A minibinder for the CRISPR protein Cmr5 from Chloroflexota

What should a binder do with an arginine on its target that sits near an aspartate, with glutamine and leucines close by? It can approach with an aromatic ring, with a hydrogen bond, or with a charge, and each choice has a cost. That arginine belongs to Cmr5, a CRISPR type III-B/RAMP module-associated protein from Chloroflexota, and the sequence used may be one domain of it.

The target: MNPEQNLDYLAAKHAQKTVEAGLDENLITKTLGVLQENGVYACFLYLMANNSSTAVDQILDMLKEKAFGFNPPPRTDTDATDTDALEFATYITADLQRLLLAKECLEQMLIYARYGAKAADKQ
The starting binder, 89 residues: QNHFFYFFYLMEQNQNFSDKKWYKALREVADVMEFLSGGKIKIEIKDSDSVEEIKEKIKREYKEYVKKYPVDKSIERNAMAILYRARNQ

Co-folded model of the target and the binder:
């Protein structure tokens, strides 16, 4: 199996990138809690409300991996939203299979990232 | 003890798939299960198997696997991805 098709490899890869980008354990833990209790769309809203663009970018980088097969519609030309992230989150939540897949993999990414950030803090 | 297997549910969705699309997707699921289990899951798909027979083989073999080993989220997530991507093919 090609590693780029293995979603656990990709979750671990992007978790490592998230820790290297400097996201701390506290933010990752809160983000995971929002995801688990309120779902994927709420997770994007939470991060945007806290101006956590690095976290949003890391999540988008994972979910845009070819292995997911997501084909979001082109971004609208209007600037009603300031980010591509909410349009992507809407696309994900509009389909149950996309939602389940995205939630499962994002949860694994954040779990790996929490462990990685915790290990980095103890050094 | 009562684990819900989301990819079992997804094998019952996508009712508009042709048999050709199902055969391709289900073979990929069986292959990834064999690979990620380290060969502990083996699923023989015969040319004479119907789509429904292949789905039942996959469910049976995974249920037998999780009786001996912990639930394997890696297998489940990758099976879900294969079934989702088949919609775009």
């Amino acid at each position: 199996m090609n590693p780029e098709q293995n979603l656990d490899y990709l979750a671990a890869k992007h978790a490592q990138k998230t820790v290297e980008a400097g996201l701390d354990e506290n933010l990752i833990t809160k983000t995971l809690g929002v995801l688990q209790e309120n779902g994927v769309y709420a997770c994007f809203l939470y991060l945007m409300a806290n101006n956590s663009s690095t976290a949003v970018d890391q999540i988008l980088d994972m979910l845009k991996e070819k292995a997911f097969g997501f084909n979001p519609p082109p971004r609208t030309d209007t600037d009603a939203t300031d980010t591509d992230a909410l349009e992507f989150a809407t696309y994900i939540t509009a389909d149950l299979q996309r939602l389940l897949l995205a939630k499962e993999c994002l949860e694994q990414m954040l779990i790996y990232a929490r462990y990685g950030a915790k290990a980095a803090d103890k050094q | 003890q009562n684990h819900f297997f989301y990819f079992f549910y997804l094998m019952e969705q996508n009712q508009n798939f042709s048999d050709k699309k199902w055969y391709k997707a289900l073979r990929e699921v069986a292959d990834v299960m064999e690979f990620l289990s380290g060969g502990k899951i083996k699923i023989e798909i015969k040319d004479s198997d119907s789509v429904e027979e292949i789905k039942e083989k996959i469910k049976r073999e995974y249920k037998e696997y999780v009786k001996k080993y912990p639930v394997d989220k890696s297998i489940e997530r990758n099976a879900m991805a294969i079934l989702y991507r088949a919609r775009n093919q």

The arginine is the target's Arg98, and the aspartate is Asp95. Around them lie target Gln97, Leu100 and Leu101, then acidic Glu104 and Asp8, and the chain's first residue, Met1. The binder meets this surface with its helices 1, 2 and 4. All structures and all verdicts on binding here are computed, not measured. Each design is compared with the best so far, the template, and its substitutions are kept only if it is predicted to bind better.

Start with Asn14Val on helix 1 and Asn78Met on helix 4, made together. Asn14 hydrogen-bonds to target Gln97; Asn78 rests against Met1 and Asn6, hydrogen-bonds to Asn6, and reaches the backbone of Leu7 with its side chain. Would this pair strengthen how the binder grips the target? No, it is predicted to weaken the grip severely. The model settles on no reliable placement, so contacts cannot explain the drop, though neither new side chain can make the old hydrogen bonds.

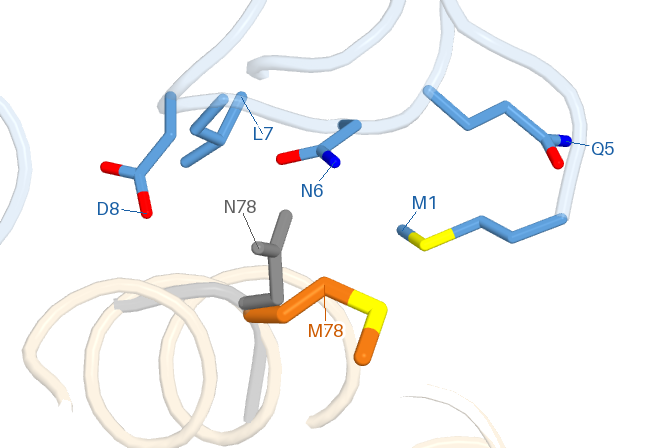
Close-up of Asn78Met laid onto the earlier design's pose, near target Met1, Asn6 and Leu7, with the old side chain gray, the new one orange and the target blue. The close-ups each come from a single predicted structure, whose polar contacts are dashed; the discussion ignores those that don't recur across predictions.

Now Arg77Ala, on helix 4. Arg77 forms a salt bridge with target Asp8 and lies along Glu104, Cys105 and Gln108. Would this variant bind weaker than the template, or stronger? Stronger, most likely, by the model's estimate, so Ala77 joins the template. Ala77 touches only Leu7, while the binder's Phe7 now meets Gln97 and Leu100. That new aromatic contact may repay the lost salt bridge.

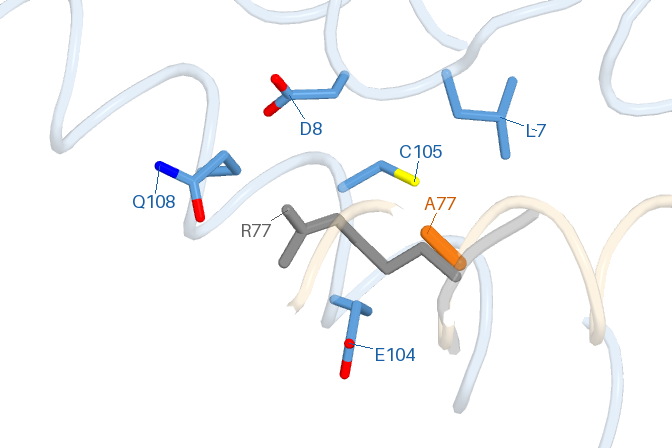
Close-up of Arg77Ala, with target Leu7, Asp8, Glu104, Cys105 and Gln108.

Consider Arg85Tyr with Asn88Asp, both on helix 4. The side chain of Arg85 hydrogen-bonds to the backbone of target Ala67, and that of Asn88 to the backbone of Gly69. Is binding worse or better with the two substitutions? Much worse, according to the prediction. Tyr85 leans on Gly69, Asp88 hardly reaches it, and Phe35 loses Met1. Both hydrogen bonds are gone, which probably matters, but the two changes cannot be separated.

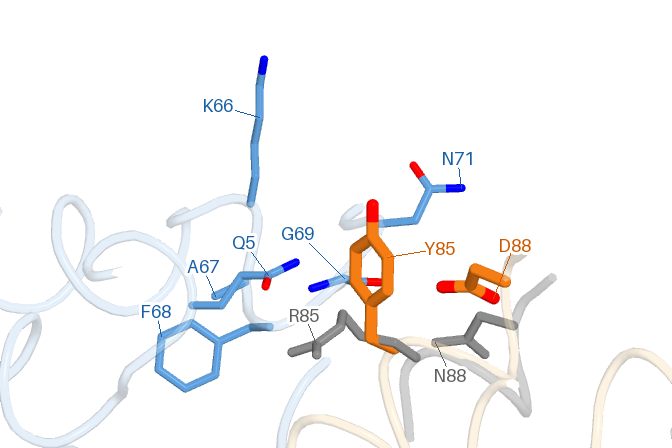
Close-up of Arg85Tyr and Asn88Asp, with target Ala67, Phe68 and Gly69.

Next, His3Leu on helix 1 with Asn78Phe. His3 sits against target Leu100, and Asn78 still holds Met1, Asn6 and the Leu7 backbone. Does the pair hurt or help binding? It hurts, and the predicted loss is large. No dependable pose emerges to show why. Phenylalanine cannot replace asparagine's side-chain hydrogen bonds, which is one plausible reason.

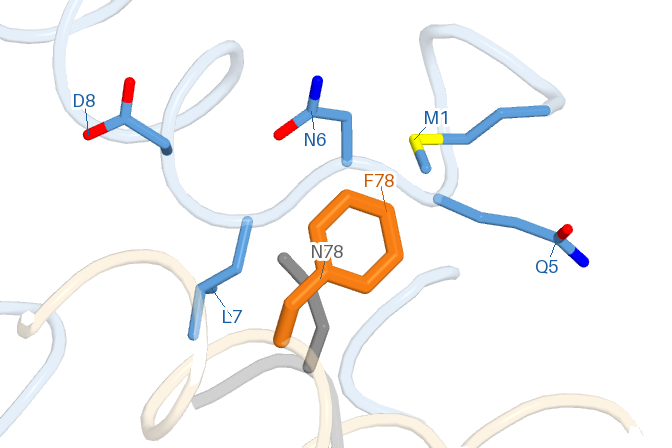
Close-up of Asn78Phe, with target Met1, Asn6 and Leu7.

What of Phe7Leu, alone on helix 1? Phe7 lies against target Gln97 and Leu100, and its backbone hydrogen-bonds to Gln97. Would the substitution be a gain or a loss? A loss, and a heavy one in the model. Leu7 keeps some contact with Gln97 but not with Leu100, and Asn88 loses its hydrogen bond to the Gly69 backbone. The smaller, non-aromatic side chain probably covers too little here.

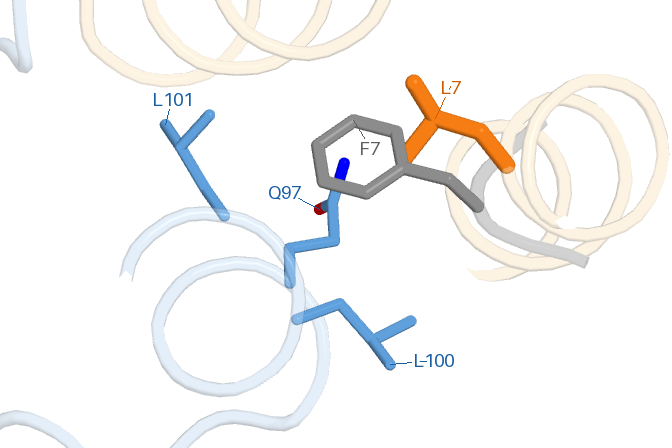
Close-up of Phe7Leu, with target Gln97, Leu100 and Leu101.

Take Ala77Ser and Asn78Ile, neighbors on helix 4. Ala77 touches target Leu7; Asn78 has its contacts with Met1, Asn6 and the Leu7 backbone. Would this design grip the target more strongly? No, the grip is predicted to be far weaker. The interface is not modelled clearly enough to read. Isoleucine, like methionine and phenylalanine before it, lacks the polar group that asparagine offers, though serine may share the blame.

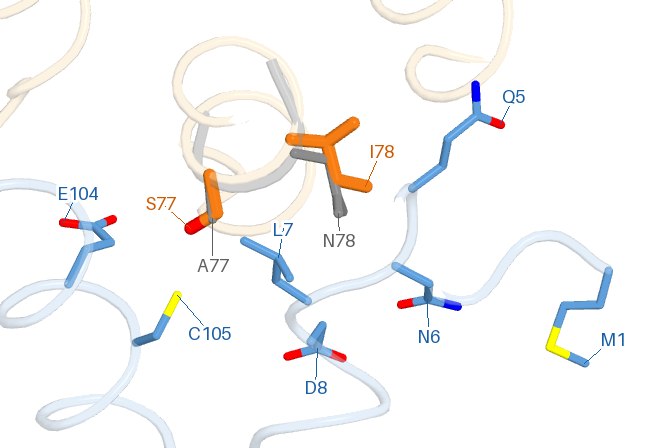
Close-up of Asn78Ile and Ala77Ser, with target Met1, Asn6, Leu7 and Asp8.

Ala81Asp and Tyr84Ile come next, also on helix 4. Ala81 nestles against target Leu7 and Leu101. Tyr84 spans Gly69, Phe70, Gln97, Arg98 and Leu101, and hydrogen-bonds to Arg98. Would this variant bind weaker than the template, or stronger? Weaker, most likely, and by a wide margin in the prediction. Again the pose is uncertain. One likely problem is a negative charge placed among leucines; another is the loss of tyrosine's ring and hydroxyl.

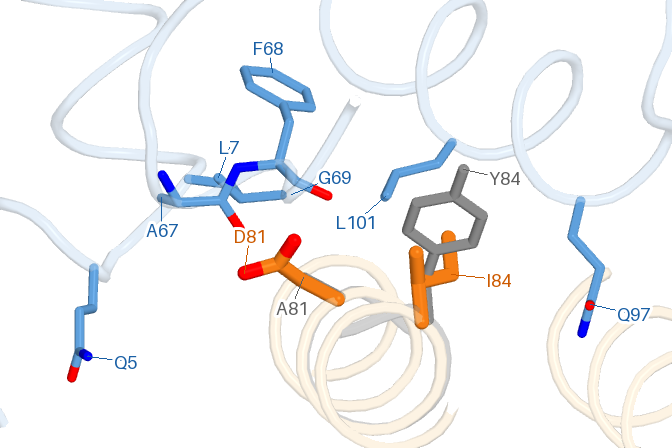
Close-up of Tyr84Ile and Ala81Asp laid onto the earlier design's pose, with target Leu7, Gln97 and Leu101.

Move to helix 2 for Leu36Tyr, a single substitution. Leu36 rests on target Met1. Is binding worse or better with tyrosine? Far worse, the model predicts. Tyr36 only grazes Asp8, while Phe35 and Asn78 lose their contacts with Met1, and Asn78 also comes away from the side of Asn6. The bulkier, more polar side chain seems a poor match for the space beside Met1.

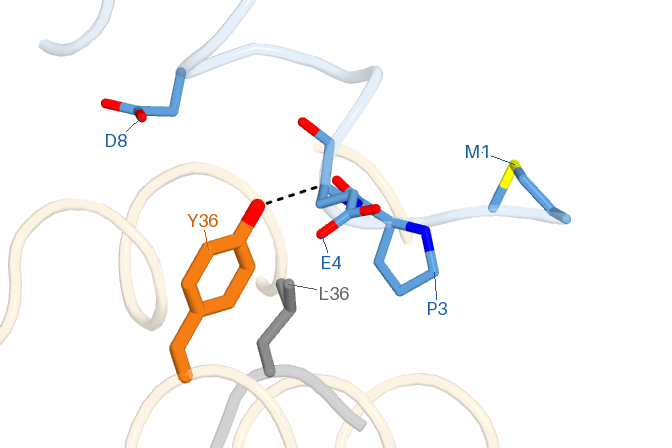
Close-up of Leu36Tyr, with target Met1, Pro3, Glu4 and Asp8.

Can one aromatic stand in for another? Phe7Trp and Tyr84Phe ask exactly that. Phe7 covers target Gln97 and Leu100; Tyr84 covers the stretch from Gly69 to Leu101 and hydrogen-bonds to Arg98. Do these substitutions hurt or help? They hurt, with a large predicted drop. No trustworthy contacts are available. Phenylalanine lacks the hydroxyl that could bond to Arg98, and tryptophan is larger, but the pair hides which matters more.

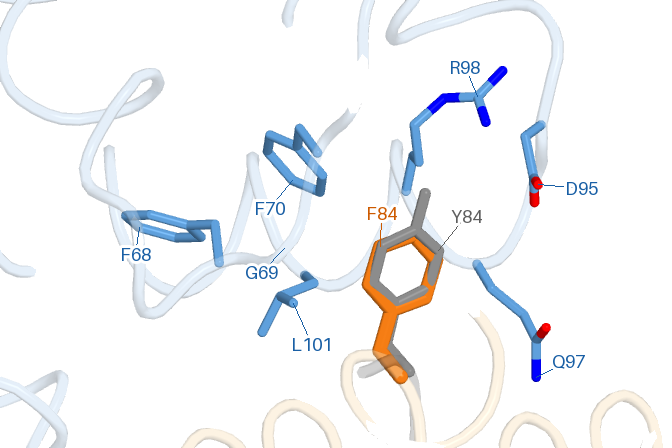
Close-up of Tyr84Phe, with target Phe70, Gln97, Arg98 and Leu101.

His3Leu returns, now with Phe35Gln on helix 2. His3 touches target Leu100, and Phe35 touches Met1. Would the pair be a gain or a loss for binding? A gain, by prediction, and both enter the template. Leu3 meets Leu100 and Glu104, while the side chain of Gln35 hydrogen-bonds to the Met1 backbone and still lies against that residue. The added polar contact may help, although the two effects are not isolated.

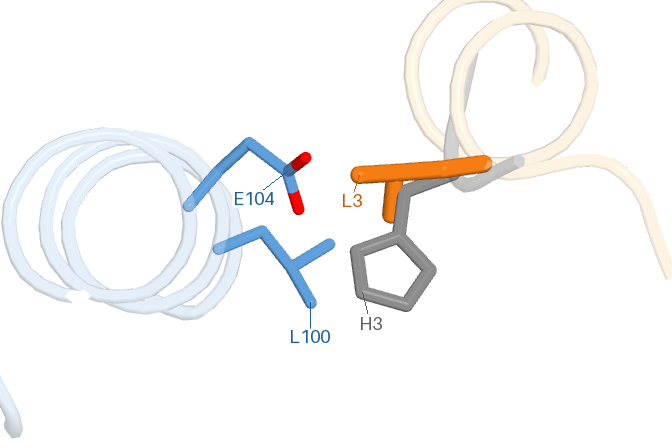
Close-up of His3Leu, with target Leu100 and Glu104.

Now Leu10Phe on helix 1, with Ala77Arg restoring the original arginine. Leu10 lies on target Leu96 and Gln97; Ala77 touches Leu7. Would this design strengthen the grip? No, it is predicted to weaken it. Arg77 regains its salt bridge to Asp8, and Ser74 hydrogen-bonds there too. Phe10 adds Leu100, but Leu3 loses Leu100 and Phe7 loses Gln97. The larger ring may crowd its neighbors.

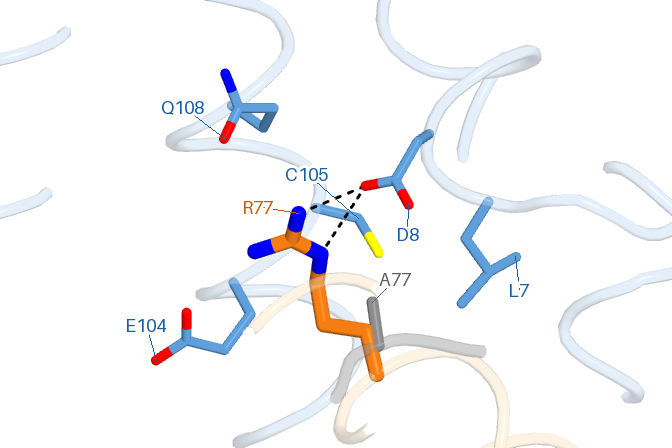
Close-up of Ala77Arg, with target Leu7, Asp8, Glu104, Cys105 and Gln108.

Leu36Lys and Ala81Arg put two positive charges into the binder. Leu36 sits by target Met1, and Ala81 between Leu7 and Leu101. Weaker than the template, or stronger? Weaker, most likely, with a large predicted loss. The model gives no firm pose. Long, charged side chains probably suit these nonpolar contacts badly, though the shares of the two remain unknown.

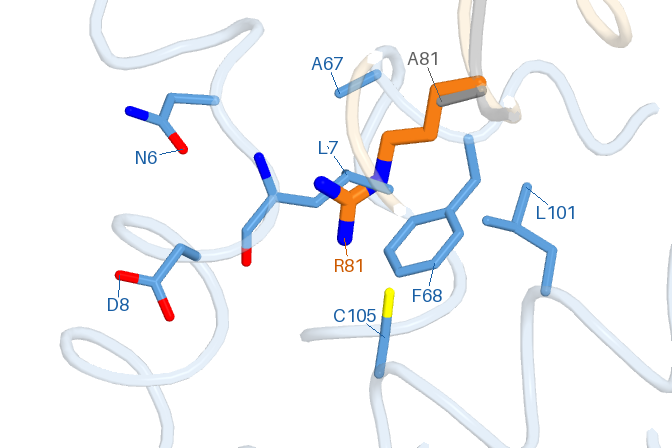
Close-up of Ala81Arg laid onto the earlier design's pose, with target Leu7, Asp8 and Leu101.

Try Leu3Asn with Asn78Met. Leu3 covers target Leu100 and Glu104; Asn78 makes its familiar hydrogen bonds to Asn6 and the Leu7 backbone. Is binding worse or better? Much worse, as computed. Met78 does touch Met1, Gln5, Asn6 and Leu7, yet without hydrogen bonds. Asn3 scarcely meets its old partners, and Gln35 loses its bond to the Met1 backbone. More nonpolar contact at position 78 apparently does not make up for the lost polar ones.

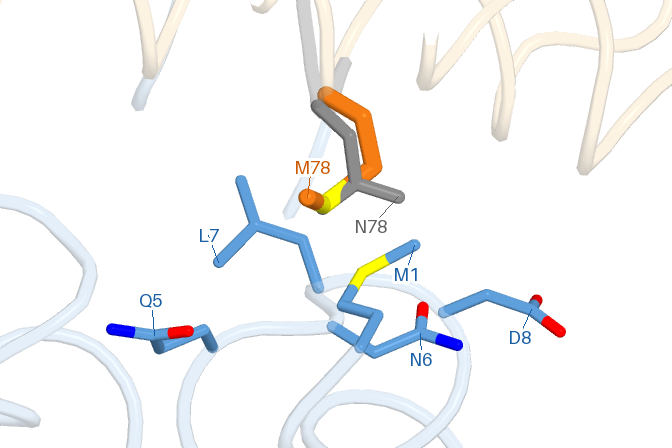
Close-up of Asn78Met, with target Met1, Gln5, Asn6 and Leu7.

Phe7Asn and Arg85Val follow. Phe7 lies on target Gln97 and Leu100, with a backbone hydrogen bond to Gln97; Arg85 touches Gly69 and bonds to the Ala67 backbone. Do they hurt or help? They hurt, and the predicted damage is large. Both new side chains make only faint contact, and Lys73 loses its salt bridge with Glu104. Asparagine lacks the aromatic surface and valine the polar reach, so either could contribute.

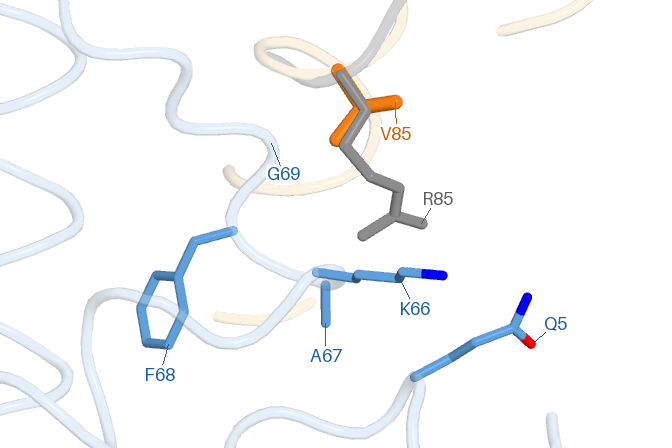
Close-up of Arg85Val, with target Ala67, Phe68 and Gly69.

Back to the opening arginine, with Arg87Ala on helix 4. Arg87 forms a salt bridge with target Asp95 and hydrogen-bonds to Gln97, but its positive charge also lies close to that of Arg98. Is removing it a gain or a loss? A loss, the model expects, though not among the largest. Ala87 has no lasting contact with the target, and Asn88 loses the Gly69 backbone. The attraction to Asp95 seems to outweigh the repulsion from Arg98.

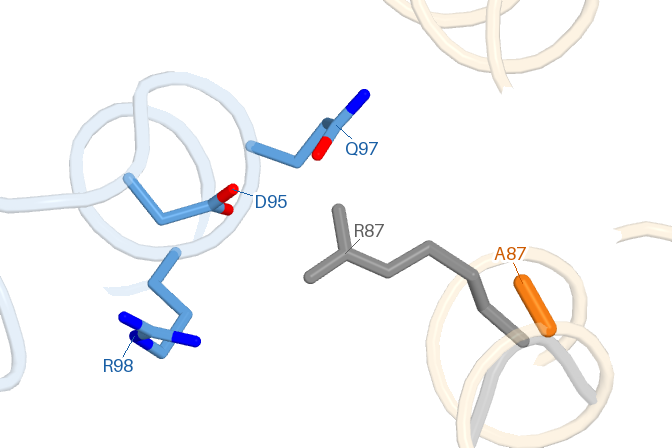
Close-up of Arg87Ala, with target Asp95, Gln97 and Arg98.

Ala77Arg appears again, this time with Leu10Glu. Leu10 touches target Leu96 and Gln97, and Ala77 touches Leu7. Would this pair strengthen binding? Yes, it is predicted to, and both substitutions join the template. Arg77 pairs with Asp8, hydrogen-bonds to Gln108 and lies along Glu104 and Cys105. Glu10 keeps Leu96 and bonds to Gln97 through its backbone. Opposite charges plausibly favor Arg77, but the contacts do not show what Glu10's own charge adds.

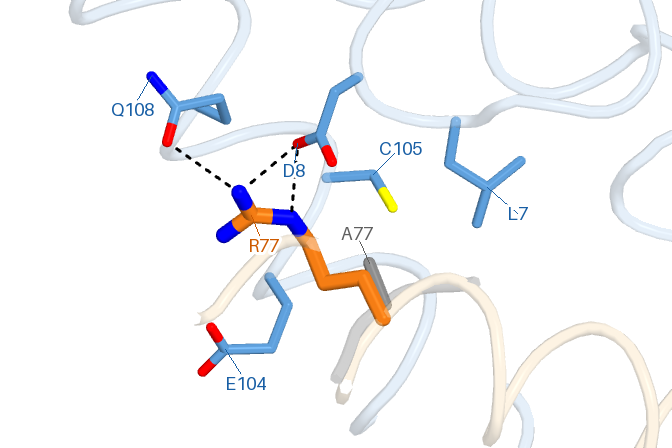
Close-up of Ala77Arg, with target Asp8, Glu104, Cys105 and Gln108.

Last, Ala81Pro and Arg85Gly on helix 4. Ala81 touches target Leu7 and Leu101; Arg85 lies by Ala67 and bonds to its backbone. Would the variant bind weaker than the template, or stronger? Weaker, most likely, and far weaker in the prediction. The pose is unreliable. Proline tends to disrupt a helix and glycine has no side chain to reach Ala67, so either may be at fault.

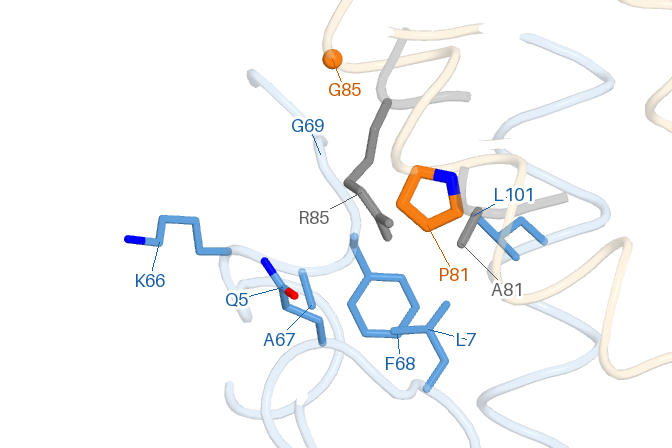
Close-up of Ala81Pro and Arg85Gly, with target Leu7, Ala67, Gly69 and Leu101.

The best design is therefore the template that carries Leu3, Glu10 and Gln35, with Arg77 back as it began. It is predicted to bind far better than the starting binder.

The final binder: QNLFFYFFYEMEQNQNFSDKKWYKALREVADVMEQLSGGKIKIEIKDSDSVEEIKEKIKREYKEYVKKYPVDKSIERNAMAILYRARNQ

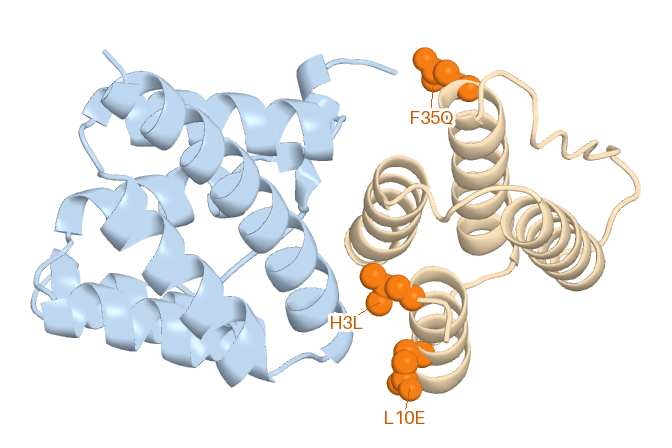
The whole final complex, target pale blue and binder pale orange, with the side chains that differ from the start as orange spheres.

So what does this target want from a binder? The predictions favor an aromatic at position 7, against target Gln97 and Leu100; leucine alone costs a great deal there. They favor keeping Tyr84 over Arg98 and its neighbors, and Asn78 for its hydrogen bonds to Asn6 and the Leu7 backbone. Every replacement at 78 and 84 fails, though always beside another change. The same doubt covers Arg85, whose reach to the Ala67 backbone no substitute matches, and Ala81, where a small nonpolar side chain fits between Leu7 and Leu101 and charge or proline is best avoided. Arg87 earns its place opposite Asp95, and Leu36 suits Met1 better than tyrosine does. Leu3 and Gln35 look favorable together. Position 77 depends on its company: alanine beats arginine in the starting design, yet arginine returns in the best one alongside Glu10, and fails alongside Phe10. The broad lesson is to match nonpolar with nonpolar, answer Asp8 and Asp95 with positive charge, and give up a hydrogen bond to the target's backbone only with caution.